# A nanobody against the GfsA carrier domain

The binder covers a mostly helical surface on the carrier domain of polyketide synthase GfsA from Streptomyces halstedii. Two neighboring alanines form a low, nonpolar patch there, with an arginine and acidic residues nearby. The site also takes in a glutamine, a histidine and the start of the target chain.

Target sequence: PDPVETVRQLTAHVLGLTAAADVEMTRSFKDLGFDSLMSVELRDRLCAATGLSLATTLLYDHPSPAETAEFVRARL

The binder is a nanobody (VHH) of 120 residues, numbered sequentially along the chain rather than by an antibody scheme.

Starting sequence: QVQLQESGGGLVQPGGSLRLSCAASGFTSDNYIESWVRQAPGEGREWVSSIISLIGITYYADSVKGRFTIARDNVKNTLYLLMDSLKSDDTAVYYCAREDFGGYPGVDSWGQGTQVTVSS

The predicted pose of the binder on its target:
């Protein structure tokens, strides 16, 4: 499956947004307002959803939701 | 708090089929990830499949793709794992797990497990 919508939904959840469509997928997580705790939360939820073993540095290595989604896609 | 109970395990011949159920009860949000995880004797836990409640997107481990189907009945609040073409390597205790987005990060609840044994 295409992980873009999974990343969008989980990012919206971590940000506390009611509409996932409001997530600007090409903006950096820092610009979206992520701190380190939120970054760990998103990584953990992505692990739970996809079953992948994702590094704790995931969001630093792939600093936007779009980039993170492309990384996850490659590993599915 | 969500309580999970698995059922449907049993002994089956190679090539056979089983349907596992995981009934959920208690407080829940509309946003959660449900998963099947299995553990063979003497081994660590192996993730099998997940479904994301609101969008219905599913993921499968490579070892089960094309043979297992995860599905959810929202009316019965029950998660299923439809297992076809079973092999001896599928022998394990199968657990359902649920991570409620309204709760603390990580797996919120686990069931007690149901044994699946595939032997000739």
């Amino acid at each position: 499956p295409d992980p873009v919508e999974t990343v969008r939904q989980l990012t919206a959840h971590v940000l506390g947004l009611t509409a996932a469509a409001d997530v600007e997928m090409t903006r950096s997580f820092k610009d979206l307002g992520f701190d380190s705790l939120m970054s760990v939360e998103l990584r953990d939820r992505l692990c739970a959803a996809t079953g992948l073993s994702l590094a704790t540095t995931l969001l630093y290595d792939h600093p936007s939701p779009a980039e993170t989604a492309e990384f996850v896609r490659a590993r599915l | 708090q969500v309580q999970l109970q698995e059922s449907g395990g049993g002994l089956v011949q190679p090539g056979g089929s089983l349907r596992l159920s995981c009934a959920a009860s208690g407080f829940t949000s509309d946003n959660y990830i449900e998963s099947w995880v299995r553990q063979a004797p003497g081994e660590g836990r192996e993730w099998v499949s997940s479904i994301i409640s609101l969008i219905g997107i599913t993921y499968y481990a490579d070892s089960v793709k094309g043979r297992f189907t995860i599905a959810r009945d929202n009316v019965k609040n029950t998660l299923y794992l439809l297992m076809d073409s079973l092999k001896s390597d599928d022998t394990a205790v199968y657990y359902c797990a649920r991570e409620d987005f309204g709760g603390y990060p990580g797996v919120d609840s686990w069931g007690q497990g149901t044994q699946v044994t595939v032997s000739s």

Every structure and outcome here is computed, and none rests on a binding measurement. Each variant is made from the running best and compared with it, beginning with the starting design.

## CDR2 and its neighbors

What is the expected affinity change for the I57→H variant?

A decrease. I57, in the binder's CDR2, rests against target P1 and E5, whereas the histidine variant has no reliable modelled pose. A nonpolar side chain probably suits the proline ring and the carbon stem of the glutamate better than a polar one does.

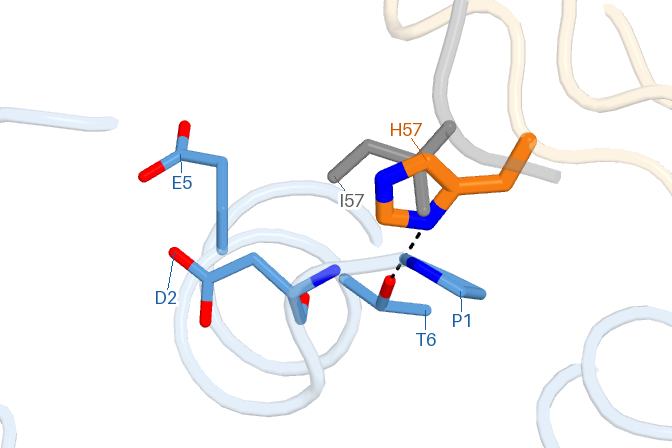
I57→H is shown near target P1, D2, E5 and T6, with the old side chain gray, the new one orange and target residues blue. Throughout, dashed lines are the polar contacts of just the one model drawn; the description keeps to bonds found in a majority of the models.

Which tag fits the prediction for S50→M: better, worse or tie?

Worse. Binder S50 hydrogen-bonds to the backbone of target A48 and lies against A49. With methionine, the binder cannot be placed with confidence. The longer side chain lacks serine's hydroxyl and may not fit so close to the helix.

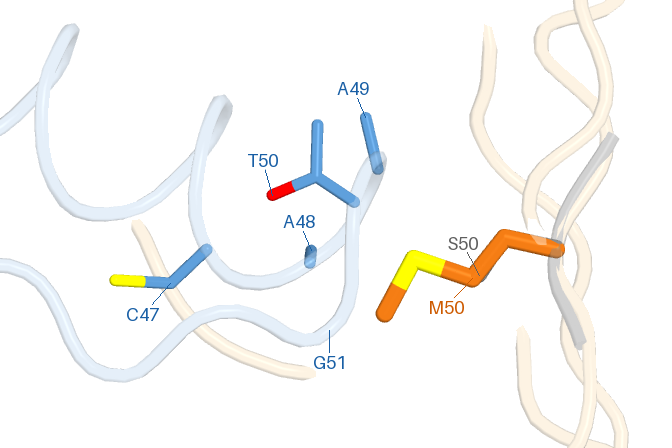
S50→M is overlaid on the earlier pose beside target A48, A49 and T50.

Is L54→F predicted to bind better than the running best, worse, or the same?

Better, and it becomes the running best. L54 in CDR2 has no consistent contact, while phenylalanine reaches target Q9. Elsewhere, binder I55 loses its contact with target E5, and binder F101 loses a backbone hydrogen bond to target H13. The broad ring lying against the glutamine seems to outweigh those losses.

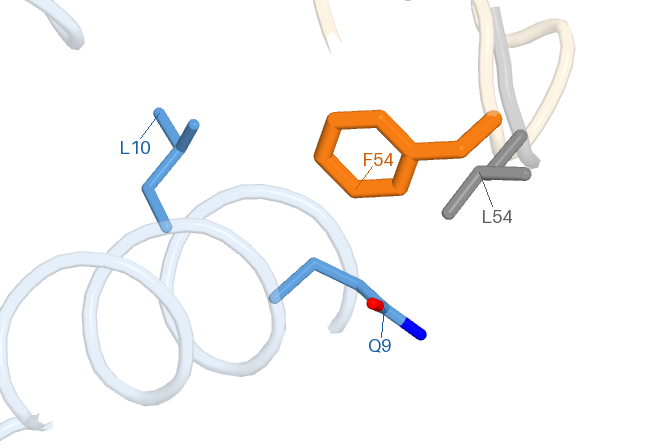
L54→F appears with target Q9 and L10.

How is affinity expected to change with I33→L/Y59→W?

It falls sharply. I33 in CDR1 sits on target R45, A48 and A49. Y59 in CDR2 touches target P1, T6, A49, T50 and L76, and hydrogen-bonds to T6. No dependable pose emerges for the variant. Tryptophan is larger and lacks the hydroxyl, and leucine branches differently from isoleucine, so either could spoil a close fit.

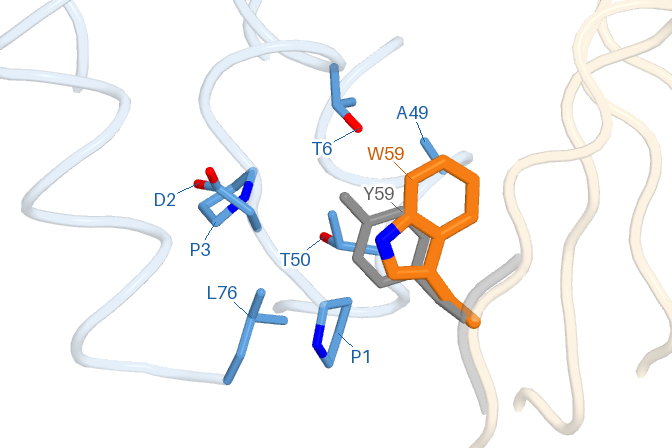
Y59→W is overlaid on the earlier pose among target P1, T6, A49, T50 and L76.

Does I52→Y/G102→S come out better, worse or tied in the prediction?

Far worse. I52 in CDR2 fits against target T6 and A49, while G102 in CDR3 has no lasting contact. The variant's placement is uncertain. Tyrosine may crowd the helices, or serine may restrict a loop that needs glycine's flexibility, but the two effects cannot be separated.

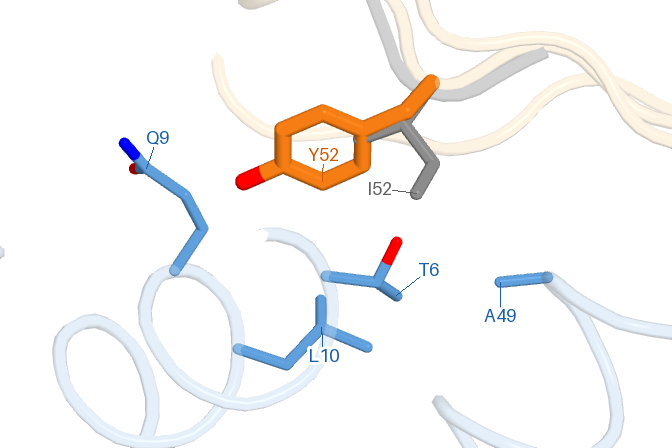
I52→Y is overlaid on the earlier pose near target T6, Q9, L10 and A49.

## Around the target's arginine and alanine patch

Should E99→I bind better, worse or the same, according to the prediction?

Much worse. E99 in CDR3 lies along target R45 and forms a salt bridge with it. The isoleucine variant finds no convincing pose, plausibly because a branched hydrocarbon offers no polar partner to this charged part of the target.

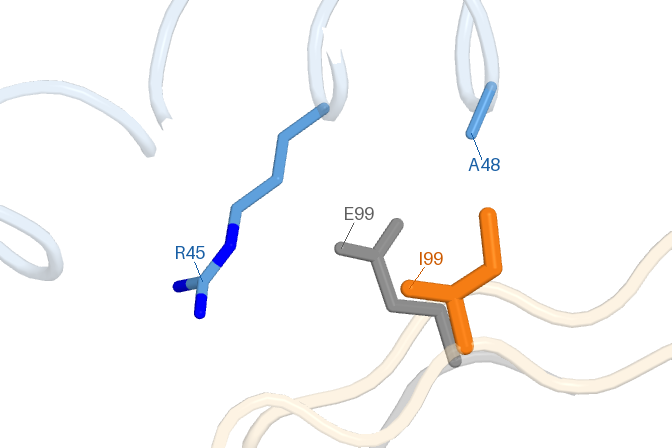
E99→I is overlaid on the earlier pose beside target R45 and A48.

What change in affinity is expected from I55→A/P105→Y?

An increase, and both mutations are carried forward. In CDR2, alanine keeps the contact that I55 makes with target Q9. In CDR3, P105 touches target E41, but the tyrosine replacing it has no steady partner. Binder I52 gains a contact with target L10, which may reflect closer seating. The contacts do not reveal which mutation helps.

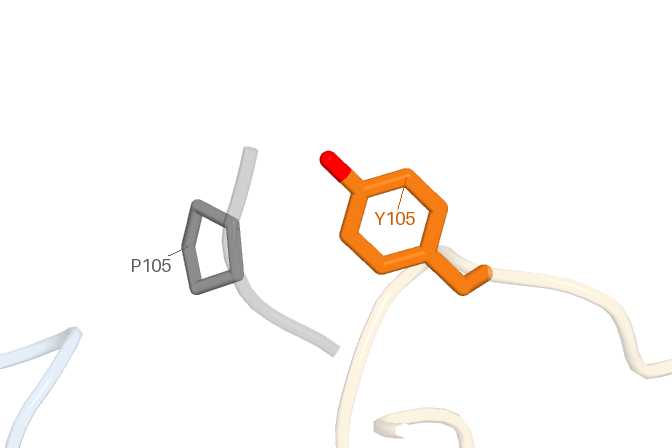
P105→Y is shown with the old binder laid onto the new pose and no target residue close enough to draw.

Better, worse or tie: which describes the prediction for I33→E?

Worse, by a wide margin. Binder I33 covers target R45, A48 and A49, and with glutamate there is no trustworthy pose. Although the arginine could offer a salt bridge, burying a charge against two alanines probably costs more than that pairing would return.

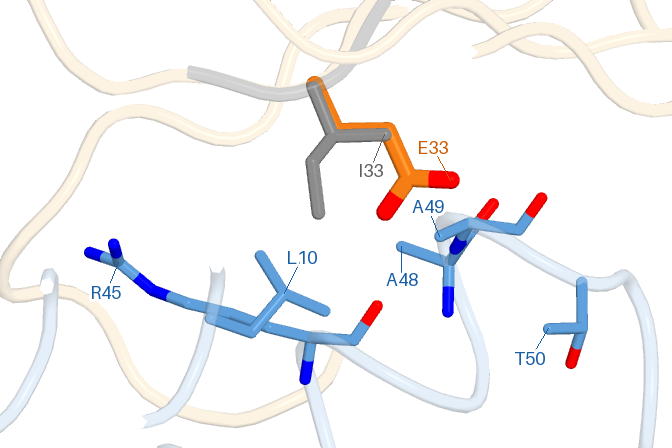
I33→E is overlaid on the earlier pose near target L10, R45, A48 and A49.

Is modelled binding better, worse or the same with E99→D?

About the same, so the running best keeps E99. Aspartate preserves both the packing and the salt bridge with target R45, although binder I52 loses its contact with target L10. Either acid appears long enough to reach the flexible arginine.

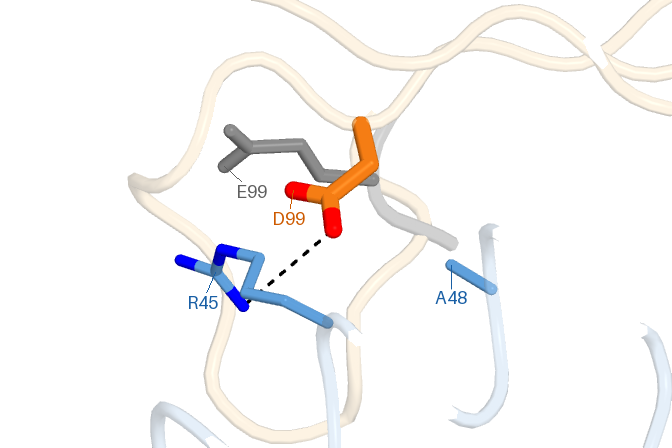
E99→D appears with target R45 and A48.

Which way is affinity expected to move with S35→D/S50→G?

Steeply down. S35 in CDR1 only grazes target A48, while binder S50 hydrogen-bonds to that residue's backbone and touches target A49. The variant has no well-defined pose. Glycine removes the bonding hydroxyl and aspartate brings a charge near the alanine patch, so either or both may be responsible.

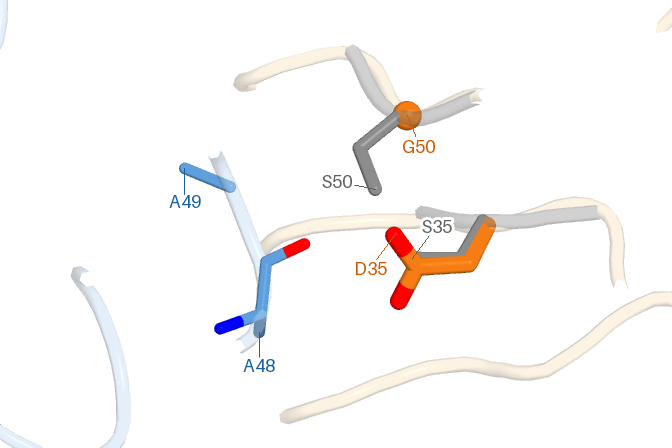
S35→D/S50→G is overlaid on the earlier pose beside target A48 and A49.

How would you tag the predicted result of E99→Y: better, worse or tie?

Better, making it the running best. Tyrosine gives up the salt bridge to target R45 but still lies against that residue, and it adds a contact with target A48 and a hydrogen bond to target E41. A ring with a polar tip seems to supply both packing and a polar partner, which would explain why it helps where isoleucine does not.

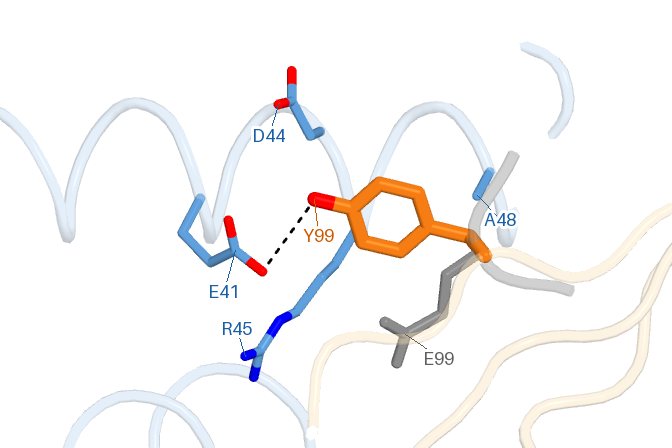
E99→Y appears with target E41, D44, R45 and A48.

## Aromatic contacts and the edges of the site

What is the expected effect of F54→L/F101→D on affinity?

A large decrease. In the running best, F54 rests on target Q9 and H13, while F101 in CDR3 lies against target R45 and hydrogen-bonds to it through its own backbone. The variant cannot be placed reliably. Both rings go at once, so neither mutation can take the blame alone.

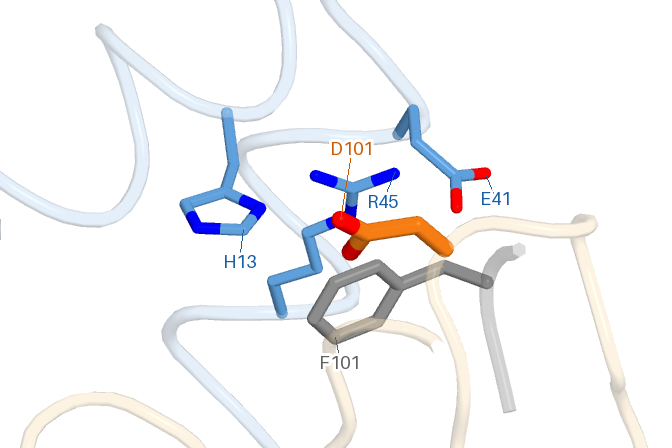
F101→D is overlaid on the earlier pose near target H13, E41 and R45.

Is F54→Y computed to be better than the running best, worse, or the same?

Far worse. Binder F54 contacts target Q9 and H13, yet adding a single hydroxyl leaves no credible pose. The hydroxyl may lack room or a bonding partner, but the contacts do not explain so large a loss.

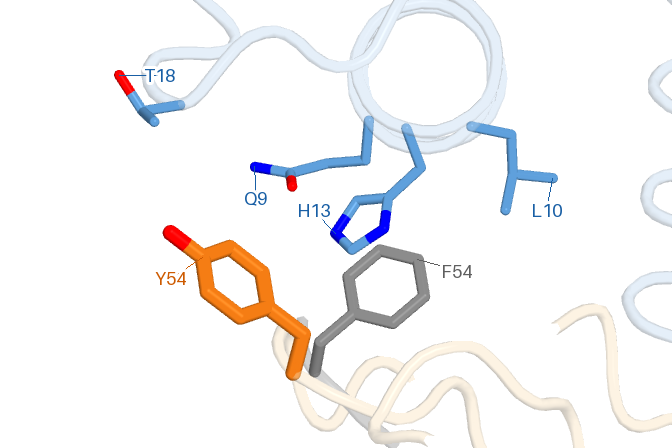
F54→Y is overlaid on the earlier pose near target Q9, L10, H13 and T18.

Which label suits the prediction for Y99→R: better, worse or tie?

Worse, and greatly so. Binder Y99 hydrogen-bonds to target E41 and covers target R45 and A48, while the arginine variant has no settled pose. Arginine could in principle pair with E41, but repulsion from R45 and the loss of the ring probably dominate.

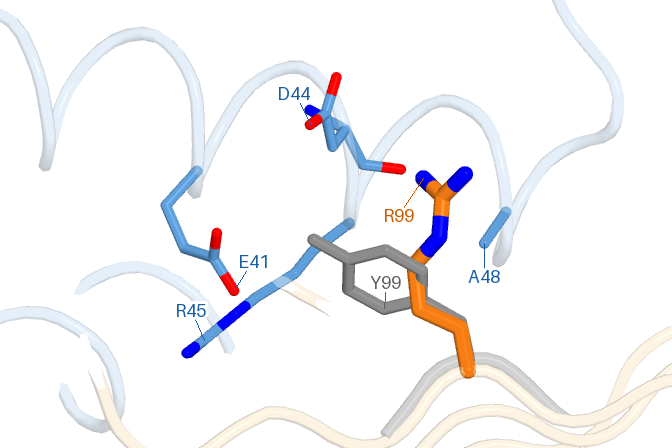
Y99→R is overlaid on the earlier pose among target E41, D44, R45 and A48.

Does F101→K make predicted binding better, worse or no different?

Much worse. Binder F101 has both packing and a backbone hydrogen bond with target R45, and lysine keeps no stable contact with the target. Its positive charge likely disfavors a place beside the arginine, where an aromatic ring can lie comfortably.

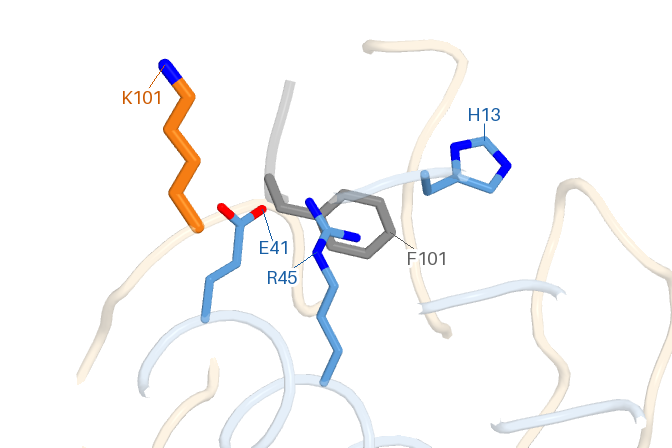
F101→K appears with target H13, E41 and R45.

What happens to the expected affinity with I57→S?

It drops a long way. Binder I57 leans on target E5. With serine, the binder adopts a different pose, in which S57 touches and hydrogen-bonds to target E67, outside the original site. Together with the histidine result, this suggests that a nonpolar side chain here helps hold CDR2 in place.

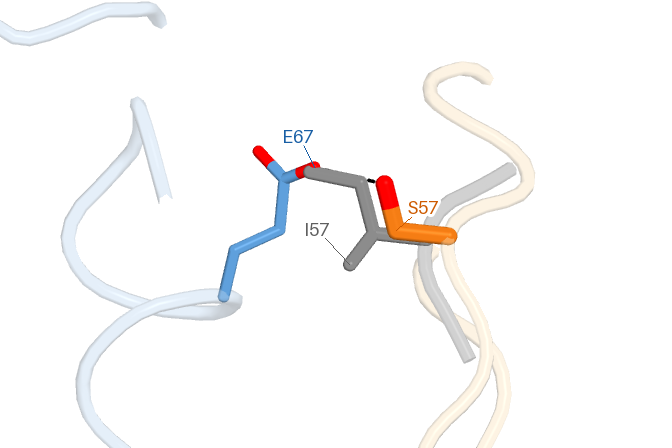
I57→S appears near target E67, with the old binder laid onto the new pose.

## The whole interface

The best design overall carries L54→F/I55→A/E99→Y/P105→Y. It is predicted to bind far better than the starting design, and its interface is modelled with moderate confidence.

Final sequence: QVQLQESGGGLVQPGGSLRLSCAASGFTSDNYIESWVRQAPGEGREWVSSIISFAGITYYADSVKGRFTIARDNVKNTLYLLMDSLKSDDTAVYYCARYDFGGYYGVDSWGQGTQVTVSS

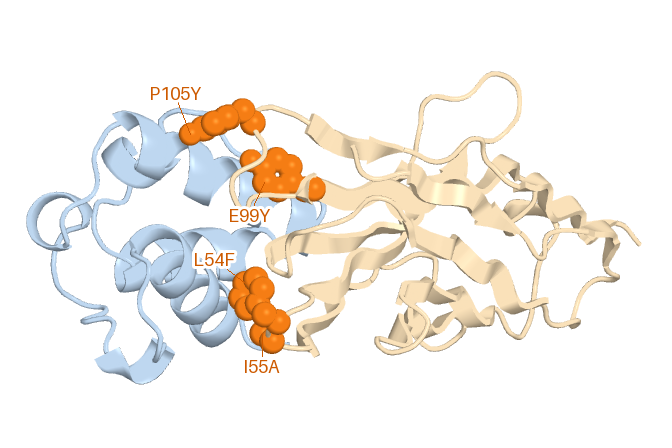
The final complex shows the target in pale blue and the binder in pale orange, with side chains that differ from the start as orange spheres.

The predictions favor a close, uncharged fit over target A48 and A49. Binder I33 and I52 supply nonpolar packing, and the small S50 bonds to the target backbone. Beside them, binder Y59 spans from target T6 to T50, and framework W47, which is never varied, covers target T50 and G51.

Around target R45, they favor phenylalanine at binder position 101 and tyrosine at 99, with either acid as a second choice at 99. Along the target's first helix, they favor phenylalanine at binder position 54 and isoleucine at 57. Binder A55 and Y105 are supported only as a pair.

They disfavor positive charge at binder positions 99 and 101, isoleucine at 99, an acid at 33, a long side chain at 50, a ring hydroxyl at 54 and polar replacements at 57.